# Side chain by side chain: a minibinder for UreE

Our target was the urease accessory protein UreE, from Bacillaceae.

Target sequence: MIIDHIVTHIDEMDKDQLAKYHKEKVYLESSDLVKRIQRVKTDHGKELGIRLKDARDLVAGDVLFMDDHNMIVVDVMPDDLLIIKPRTIQEMGNIAHQLGNRHLPAQFEGDEMFVQYDYLVEELLQELAIPFEREKRKVKQAFRHIGHSHG

Starting binder sequence: NLSPADRGEMRRLRRLMDIYEGLMEIADAMIEAGIEAEEAERLYEFFENVYFDYFEELERINAAQ

This is the structural model for those sequences.
Amino acid sequence: MIIDHIVTHIDEMDKDQLAKYHKEKVYLESSDLVKRIQRVKTDHGKELGIRLKDARDLVAGDVLFMDDHNMIVVDVMPDDLLIIKPRTIQEMGNIAHQLGNRHLPAQFEGDEMFVQYDYLVEELLQELAIPFEREKRKVKQAFRHIGHSHG
Amino acid sequence: NLSPADRGEMRRLRRLMDIYEGLMEIADAMIEAGIEAEEAERLYEFFENVYFDYFEELERINAAQ
């Protein structure tokens, strides 16, 4: 089966409608969410060819296939993350500036910043006394390097 | 209930697809670096077409069961 477009996203469906479908999963590494061309396998062992014409990133919850009773949905393998919890705007500004200078991709949710685990980043956070936790967590979207590839 | 010949051919097709995936990655790296970007884009499309020709053949063998 070749997948050439995204049907919908689970967040765009009513919960009652969504509950009627059996959900077959494609588990991707977060780094693979940017690939418009890839061969993947579902949790039922079905092999799919993803062939997207635009450079839109896949996101967790994207529906690749849907019939009357079944859907194939993207899910993401957990990343080993540093969850950075600055107490002030000044702390956020400092750490974001320093990690930005290192070209590290980051994501933000509320007052939190998160990056993939790196022991040098952990040491920096300890040196700056900025609160953080290390946690395996599923991200919804890829950690993207700014503006460099087809994707 | 694939024959041994069919299993062998499917393995060969998957290996060829892995090769062409690698060629697409190289072309994409050239585009990202700005090295021969227009030619690298054309090569990427060619490798993509070949890759999916092999995938369709793989599916055809599977469907013949």
């Amino acid at each position: 089966m070749i997948i050439d477009h995204i049907v919908t996203h689970i967040d765009e469906m009513d919960k009652d409608q969504l509950a009627k479908y059996h959900k077959e999963k494609v588990y991707l590494e977060s780094s693979d969410l940017v690939k418009r061309i890839q061969r993947v396998k579902t949790d039922h062992g079905k092999e799919l060819g993803i062939r997207l014409k635009d450079a839109r990133d896949l996101v967790a919850g994207d529906v690749l296939f849907m019939d009357d009773h079944n859907m194939i949905v993207v899910d993401v393998m957990p990343d080993d993350l540093l969850i950075i919890k600055p107490r002030t705007i000044q702390e956020m500004g400092n750490i974001a500036h320093q990690l930005g200078n290192r070209h590290l991709p980051a994501q933000f949710e509320g007052d939190e910043m998160f990056v993939q685990y790196d022991y040098l980043v952990e040491e920096l956070l300890q040196e700056l006394a900025i609160p953080f936790e290390r946690e395996k967590r599923k991200v919804k979207q890829a950690f993207r390097h700014i503006g460099h590839s087809h994707g | 209930n694939l024959s041994p010949a069919d299993r062998g051919e499917m393995r060969r097709l998957r290996r060829l697809m892995d090769i062409y995936e690698g060629l697409m990655e190289i072309a994409d790296a050239m585009i990202e670096a700005g090295i021969e970007a227009e030619e690298a884009e054309r090569l990427y499309e060619f490798f993509e077409n070949v890759y999916f020709d092999y995938f369709e053949e793989l599916e055809r063998i599977n469907a013949a069961q």

Every effect reported here rests on a computer's assessment of a predicted interface, so neither structures nor outcomes were measured.

## 1. Tyr51→Phe

We began with Tyr51→Phe, in the binder's second helix, and predicted affinity increased. The tyrosine had hydrogen-bonded to the backbone of the target's Arg39. Without the hydroxyl, the ring lay against target strand residues Ile37, Gln38 and Arg39, which suggested that packing was worth more here than the hydrogen bond. Elsewhere, binder Glu21 gained a salt bridge to target Lys35, and binder Arg14 settled against target Arg39 despite their like charges. This variant became the template, the best design so far and the one on which further mutations were made.

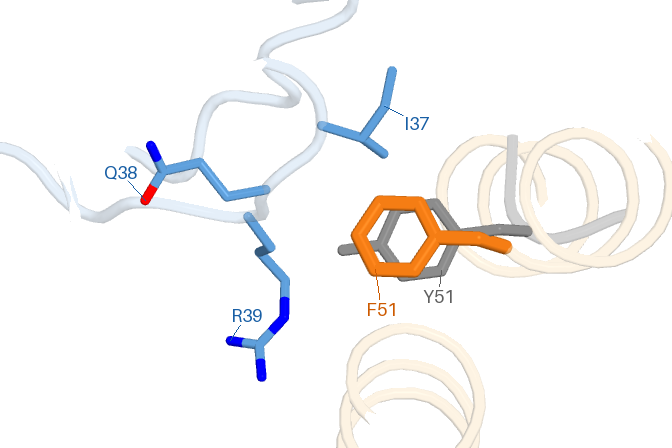
Tyr51→Phe beside target Ile37, Gln38 and Arg39, with the old side chain in gray, the new one in orange and the target's residues in blue. Only one of the repeated predictions is pictured each time, with dashes for its possible hydrogen bonds; the text goes by what most predictions agree on, which may be fewer bonds.

## 2. Arg14→Asp/Phe52→Asp

Next came an aspartate in each helix, Arg14→Asp/Phe52→Asp. Predicted binding was greatly reduced, and the binder could no longer be placed reliably. Arg14 had formed a salt bridge with target Glu47, while Phe52 had covered target Ile2, Ile37, Gly49 and Arg51. One new carboxylate would thus face another, and the second would meet a largely nonpolar patch. Either could explain the loss, and we kept the template.

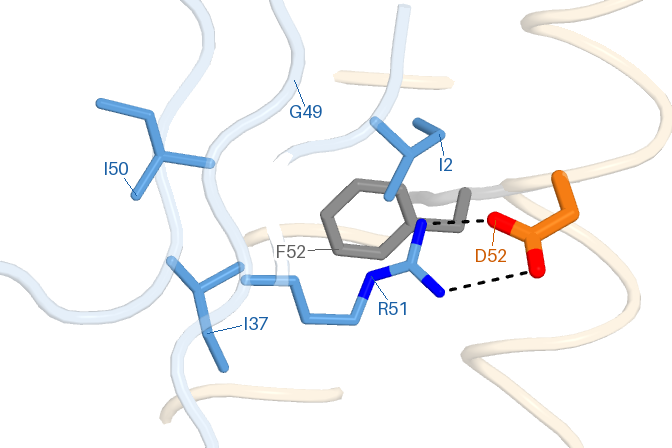
Phe52→Asp with target Ile2, Ile37, Gly49, Ile50 and Arg51.

## 3. Asp18→Thr/Glu21→Leu/Phe51→Val

The triple mutation Asp18→Thr/Glu21→Leu/Phe51→Val was predicted to be very harmful and was dropped. Position 18 traded its salt bridge with target Arg39 for a hydrogen bond. Leu21 gave up the bridge to target Lys35 and only grazed the target's Ile37, Gln38 and Arg39. The short Val51 made no lasting contact with that strand, and binder Tyr44 came off target Ile37. With so much lost together, we could not blame one mutation.

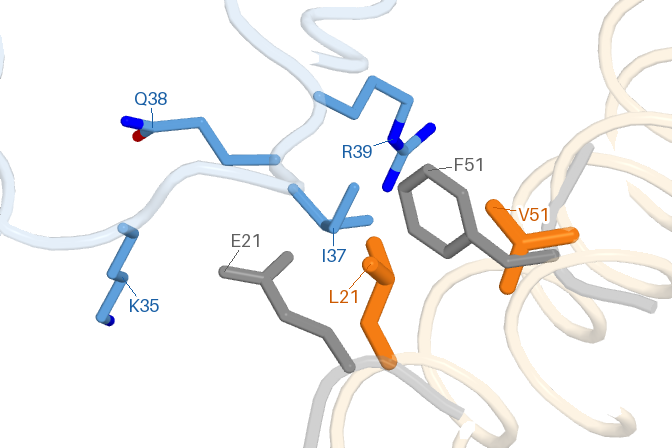
Glu21→Leu/Phe51→Val near target Lys35, Ile37, Gln38 and Arg39.

## 4. Glu21→Gln/Glu56→Arg

With Glu21→Gln/Glu56→Arg, predicted binding improved, and both mutations entered the template. Glu21 had paired with target Lys35 and rested on target Gln38. Glutamine, whose amide can donate as well as accept a hydrogen bond, engaged the backbone of target Ile37 instead. Glu56 had merely brushed target Ile2, and Arg56 sat near the similarly charged target Arg51. Binder Tyr44 also lost its packing on target Ile37. The backbone bond looked like the best explanation, but neither mutation was tried alone.

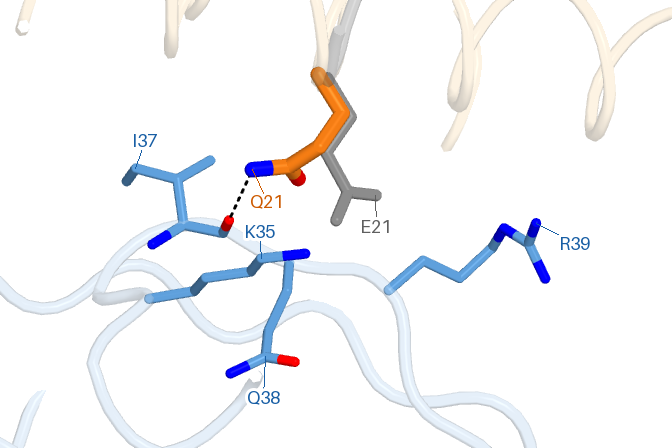
Glu21→Gln alongside target Lys35, Ile37, Gln38 and Arg39.

## 5. Ala37→Pro

What about a proline in the binder's second helix? Ala37→Pro left predicted affinity about the same and was not kept. Neither residue made a lasting contact with the target. Proline often disrupts helices, but this position lay early in its helix, where the ring was probably easier to accommodate.

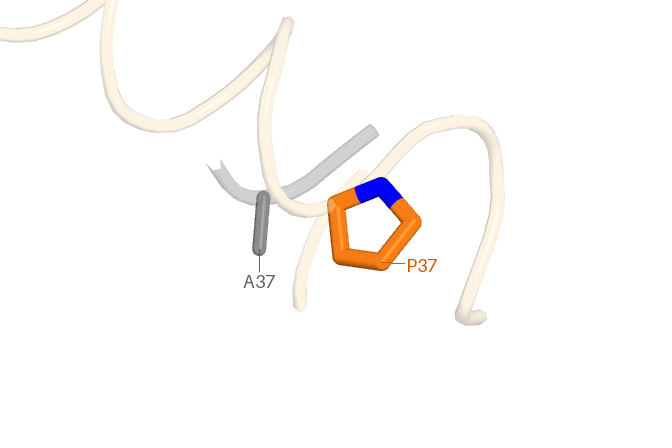
The binder's Ala37→Pro, with no target residue close enough to draw.

## 6. Glu38→Gly

One residue along, Glu38→Gly was predicted to be harmless, though it brought no gain and the template stood. The binder's glutamate had no steady partner on the target, and neither did glycine, so there was apparently little to lose.

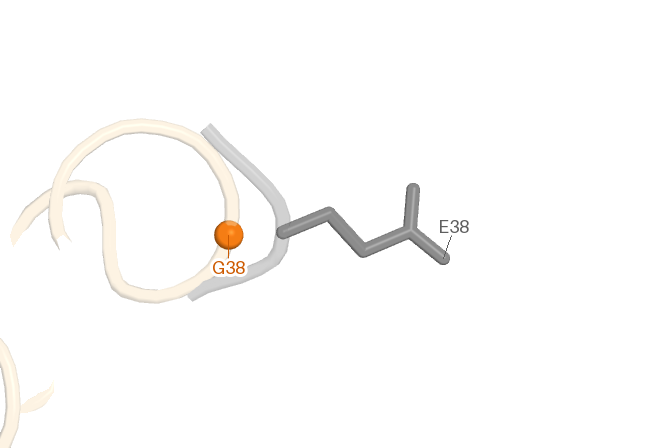
The binder's Glu38→Gly, too far from the target for any of its residues to appear.

## 7. Asp18→Leu/Tyr44→Asp/Glu48→Trp

Under Asp18→Leu/Tyr44→Asp/Glu48→Trp, predicted affinity fell sharply, and no trustworthy arrangement of the complex emerged. Consider what the old residues had done. Asp18 had paired with target Arg39, and Tyr44 had both hydrogen-bonded to and leaned on target Arg36. Glu48 had lain against target Ile37 and Arg51, forming a salt bridge with the latter. Removing the acidic partners of two arginines was a plausible cause, as was the bulk of tryptophan. We discarded the variant.

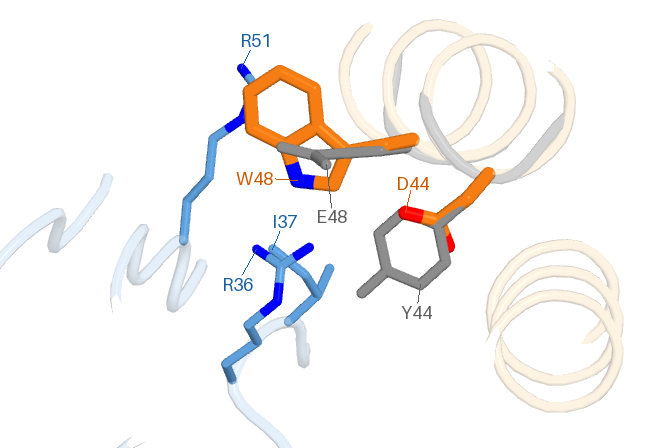
Tyr44→Asp/Glu48→Trp laid onto the template's pose, with target Arg36, Ile37 and Arg51.

## 8. Gly22→Pro/Glu25→Asp

In the first helix, Gly22→Pro/Glu25→Asp was expected to reduce affinity, so the template stayed. Position 22 had no regular target contact before or after, and Asp25 kept the salt bridge to target Lys35 while also packing against it. Binder Gln21 gained packing on target Gln38, binder Glu32 paired with target Arg144, and binder Tyr44 exchanged its hydrogen bond to target Arg36 for packing on target Ile37. These contacts hardly explained a loss. Proline may have strained the helix, since it lacks a backbone NH.

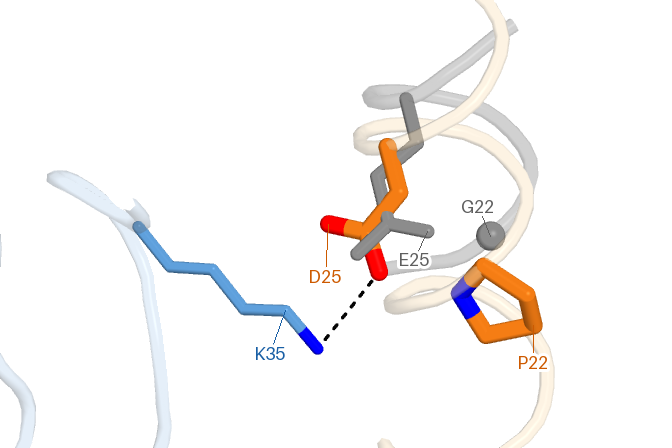
Gly22→Pro/Glu25→Asp with target Lys35.

## 9. Asn1→Ser/Met24→Leu/Glu25→Asp

The same aspartate returned in Asn1→Ser/Met24→Leu/Glu25→Asp, and predicted affinity increased. All three mutations were carried forward. Position 1 stayed out of the interface, Leu24 took over methionine's nonpolar contact with target Ile37, and Asp25 held on to target Lys35. The binder's Gln21, Glu32 and Tyr44 changed contacts just as in the previous variant. That comparison strengthened the suspicion against Pro22, although it did not tell us which mutation helped here.

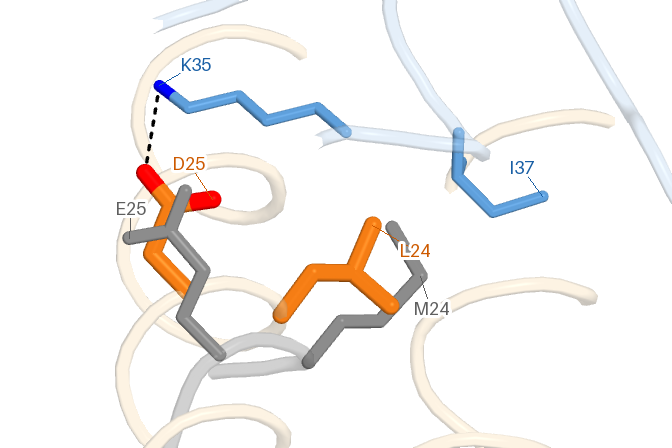
Met24→Leu/Glu25→Asp next to target Lys35 and Ile37.

## 10. Phe47→Leu

Phe47→Leu, in the second helix, left predicted binding essentially unchanged and was not adopted. Unlike the binder's rings at 51 and 52, this one had no sustained contact with the target. Nor did leucine, which seemed an adequate nonpolar substitute.

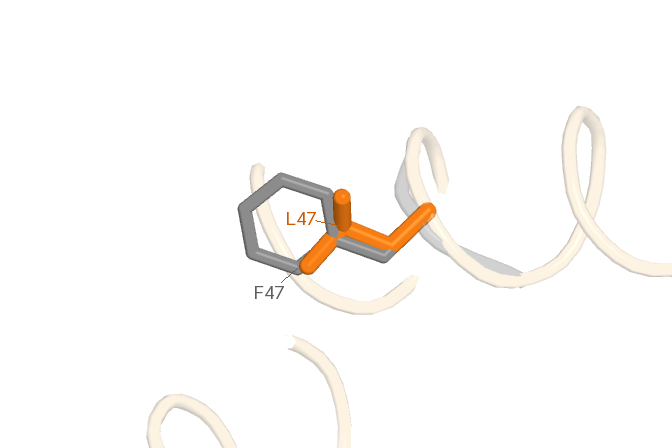
Phe47→Leu, with no target residue near enough to show.

## 11. Gly8→Ala

Then came Gly8→Ala, early in the first helix, and its predicted effect was neutral. Alanine generally suits a helix better than glycine, but neither residue engaged the target, and any benefit to the fold did not show in the outcome. The template kept its glycine.

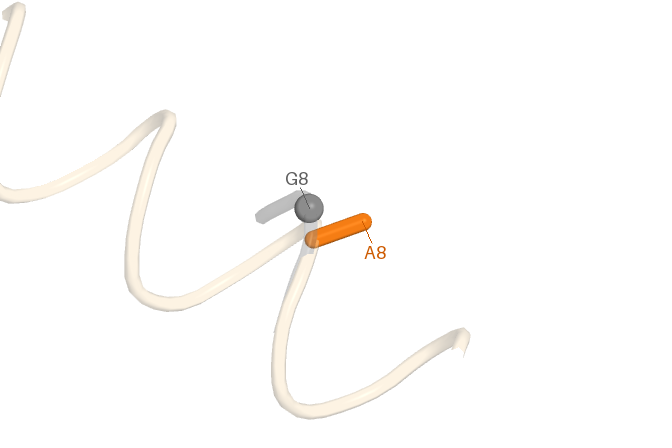
Gly8→Ala, with no target residue within drawing distance.

## 12. Asn62→Glu

Near the binder's far end, Asn62→Glu made no real difference to predicted affinity and was set aside. Asparagine had lacked a steady target partner, whereas glutamate brought a negative charge near target Glu47. Binder Arg14 also gained a hydrogen bond, involving backbone, with target Arg39. Perhaps the two effects offset each other, or perhaps both were small.

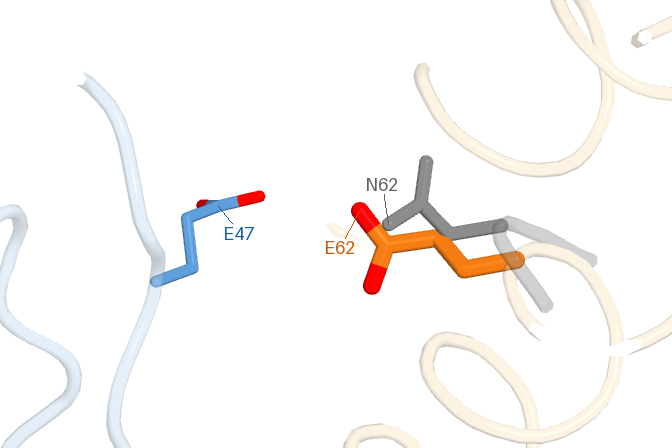
Asn62→Glu near target Glu47.

## 13. Glu38→Gly

Glu38→Gly came up again, now on the newer template, and once more it was predicted to be harmless. The position still made no lasting target contact. The extra hydrogen bond between binder Arg14 and target Arg39 appeared here too, without a benefit, which suggested that it counted for little. We retained the glutamate.

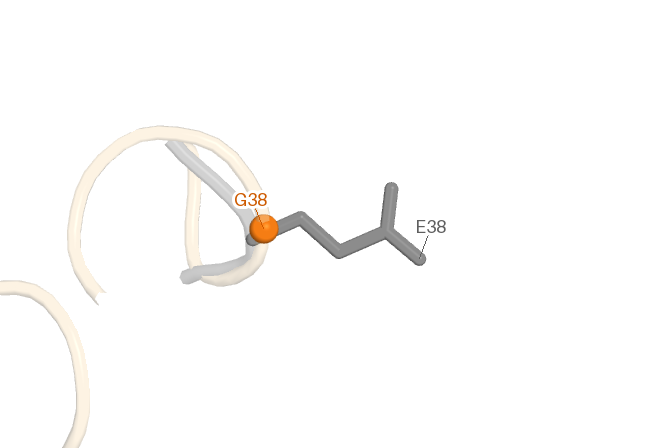
The binder's Glu38→Gly, again with no target residue close enough to draw.

## 14. Arg14→Lys/Asp25→Glu

Arg14→Lys/Asp25→Glu preserved both charges. Predicted binding was reduced, and the template remained. Lys14 still paired with target Glu47 and lay against target Arg39, and Glu25 still paired with target Lys35, so the direct contacts offered no explanation. Farther away, binder Glu32 lost its salt bridge to target Arg144, while binder Tyr44 regained its hydrogen bond to target Arg36. The lost bridge may have mattered, or arginine's broad, flat end may have fitted better than lysine's amine.

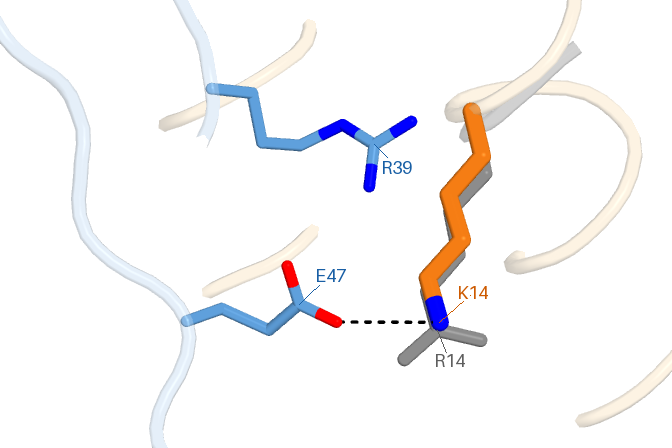
Arg14→Lys beside target Arg39 and Glu47.

## 15. Arg14→Asn/Asp25→Arg

At the same two positions, Arg14→Asn/Asp25→Arg was expected to reduce affinity severely and was rejected. The short, neutral Asn14 hydrogen-bonded to target Arg39 but gave up the salt bridge with target Glu47. Arg25 reversed the charge that had attracted target Lys35 and found no steady partner. Losing both ion pairs was the likely cause, although we could not divide the cost between them.

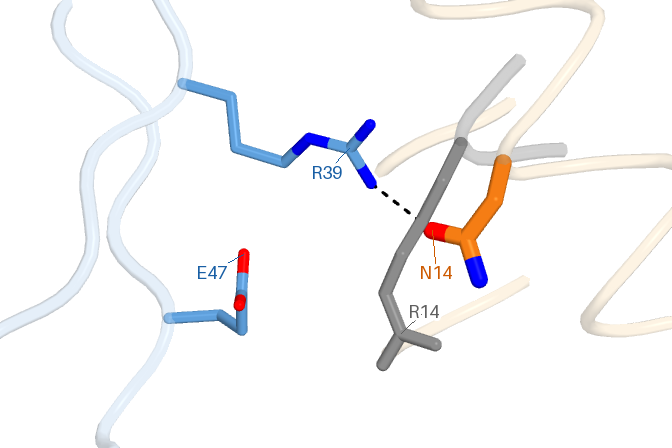
Arg14→Asn with target Arg39 and Glu47.

## 16. Asp25→Trp/Tyr44→Leu

After Asp25→Trp/Tyr44→Leu, predicted affinity decreased steeply, and the binder's position on the target became uncertain. That left us only the old contacts to reason from. Tryptophan could not replace Asp25's salt bridge to target Lys35, and leucine may have been a poor match for the surface that Tyr44 had covered on target Arg36 and Ile37. Neither mutation was kept.

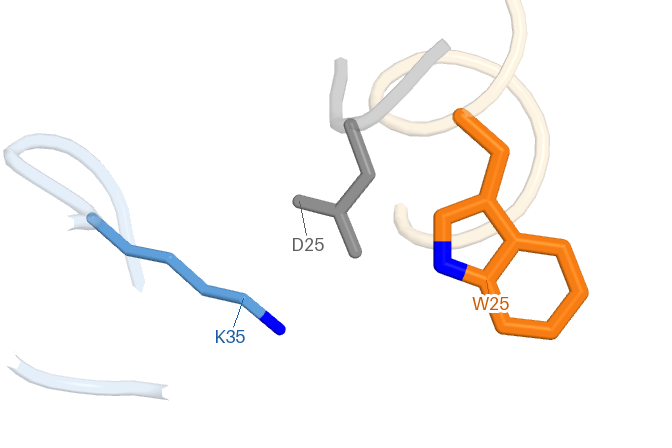
Asp25→Trp laid onto the template's pose, with target Lys35.

## 17. Asn49→Glu

With Asn49→Glu, predicted binding stayed about level, and the template did not change. Asparagine had hydrogen-bonded to target Arg51, so you might have expected glutamate to form a salt bridge. It made no persistent target contact at all, which implied that the original hydrogen bond was dispensable.

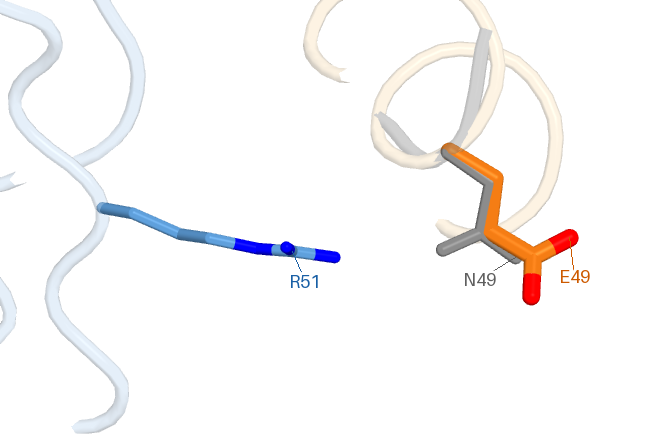
Asn49→Glu and target Arg51.

## 18. Glu48→Asn/Phe52→Tyr/Phe55→Tyr

Glu48→Asn/Phe52→Tyr/Phe55→Tyr altered one face of the second helix. It was predicted to be very harmful, gave no dependable binding pose and was dropped. Glu48 had formed salt bridges with target Arg36 and Arg51, which neutral asparagine could not do. Phe52 had covered target Ile2, Ile37, Gly49 and Arg51, and Phe55 had covered target Ile2, Arg39, Glu47, Leu48 and Gly49. Burying two new hydroxyls there may have been costly, but we could not separate that from the lost charge.

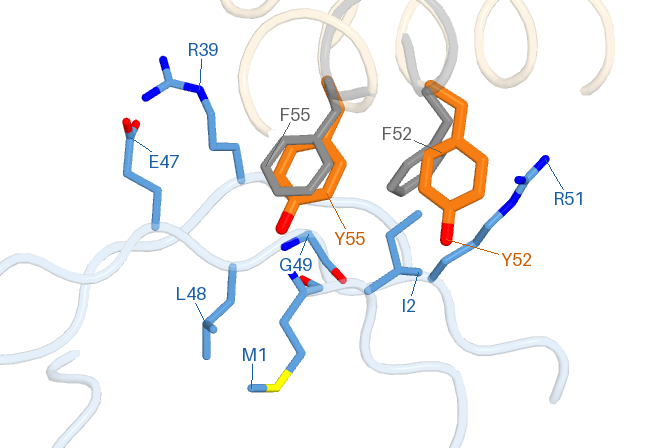
Phe52→Tyr/Phe55→Tyr laid onto the template's pose, with target Met1, Ile2, Arg39, Glu47, Leu48, Gly49 and Arg51.

## What this target wants from a binder

The best design overall was variant 9, which carried Asn1→Ser/Glu21→Gln/Met24→Leu/Glu25→Asp/Tyr51→Phe/Glu56→Arg. Its predicted binding was greatly improved over the start, and its interface was modelled with confidence.

Final binder sequence: SLSPADRGEMRRLRRLMDIYQGLLDIADAMIEAGIEAEEAERLYEFFENVFFDYFRELERINAAQ

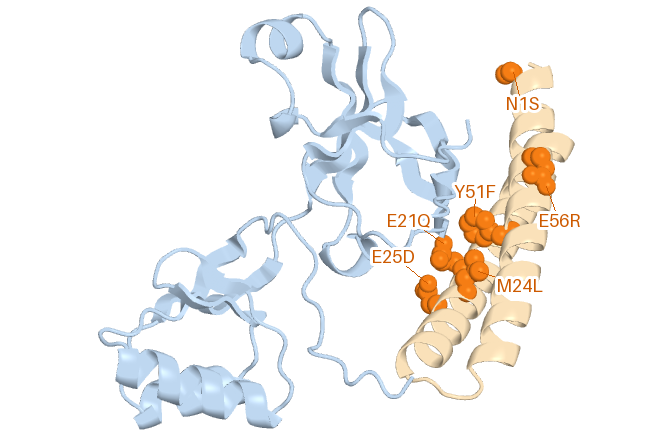
The whole final complex, with the target in pale blue, the binder in pale orange and the side chains that differ from the start as orange spheres.

So what did the predictions favor? First, they favored a nonpolar center over the target's strands. The binder's Phe52 and Phe55 covered the area around target Ile2 and Gly49, and its Phe51 lay along target Ile37 to Arg39. Around them, binder Leu24 and Tyr44 met target Ile37, and binder Met17 met target Arg39. Phenylalanine over tyrosine at 51 was the only gain traced to a single mutation.

Second, they favored complementary polar groups around that center. On the binder, that meant Arg14 for target Glu47, Asp18 for target Arg39, Asp25 for target Lys35, Glu32 for target Arg144, and Glu48 for target Arg36 and Arg51. The binder's Gln21 and Glu59 added hydrogen bonds to the target backbone at Ile37 and Met1. Binder positions 8, 37, 38, 47, 49 and 62 tolerated the substitutions tried.

The warnings all came from combined mutations, so take them as inferences. The predictions disfavored binders that put charge or hydroxyls in place of the central phenylalanines, shrank residue 51, replaced Arg14 or Tyr44, removed the acids at 18, 25 or 48, or placed a proline within the first helix.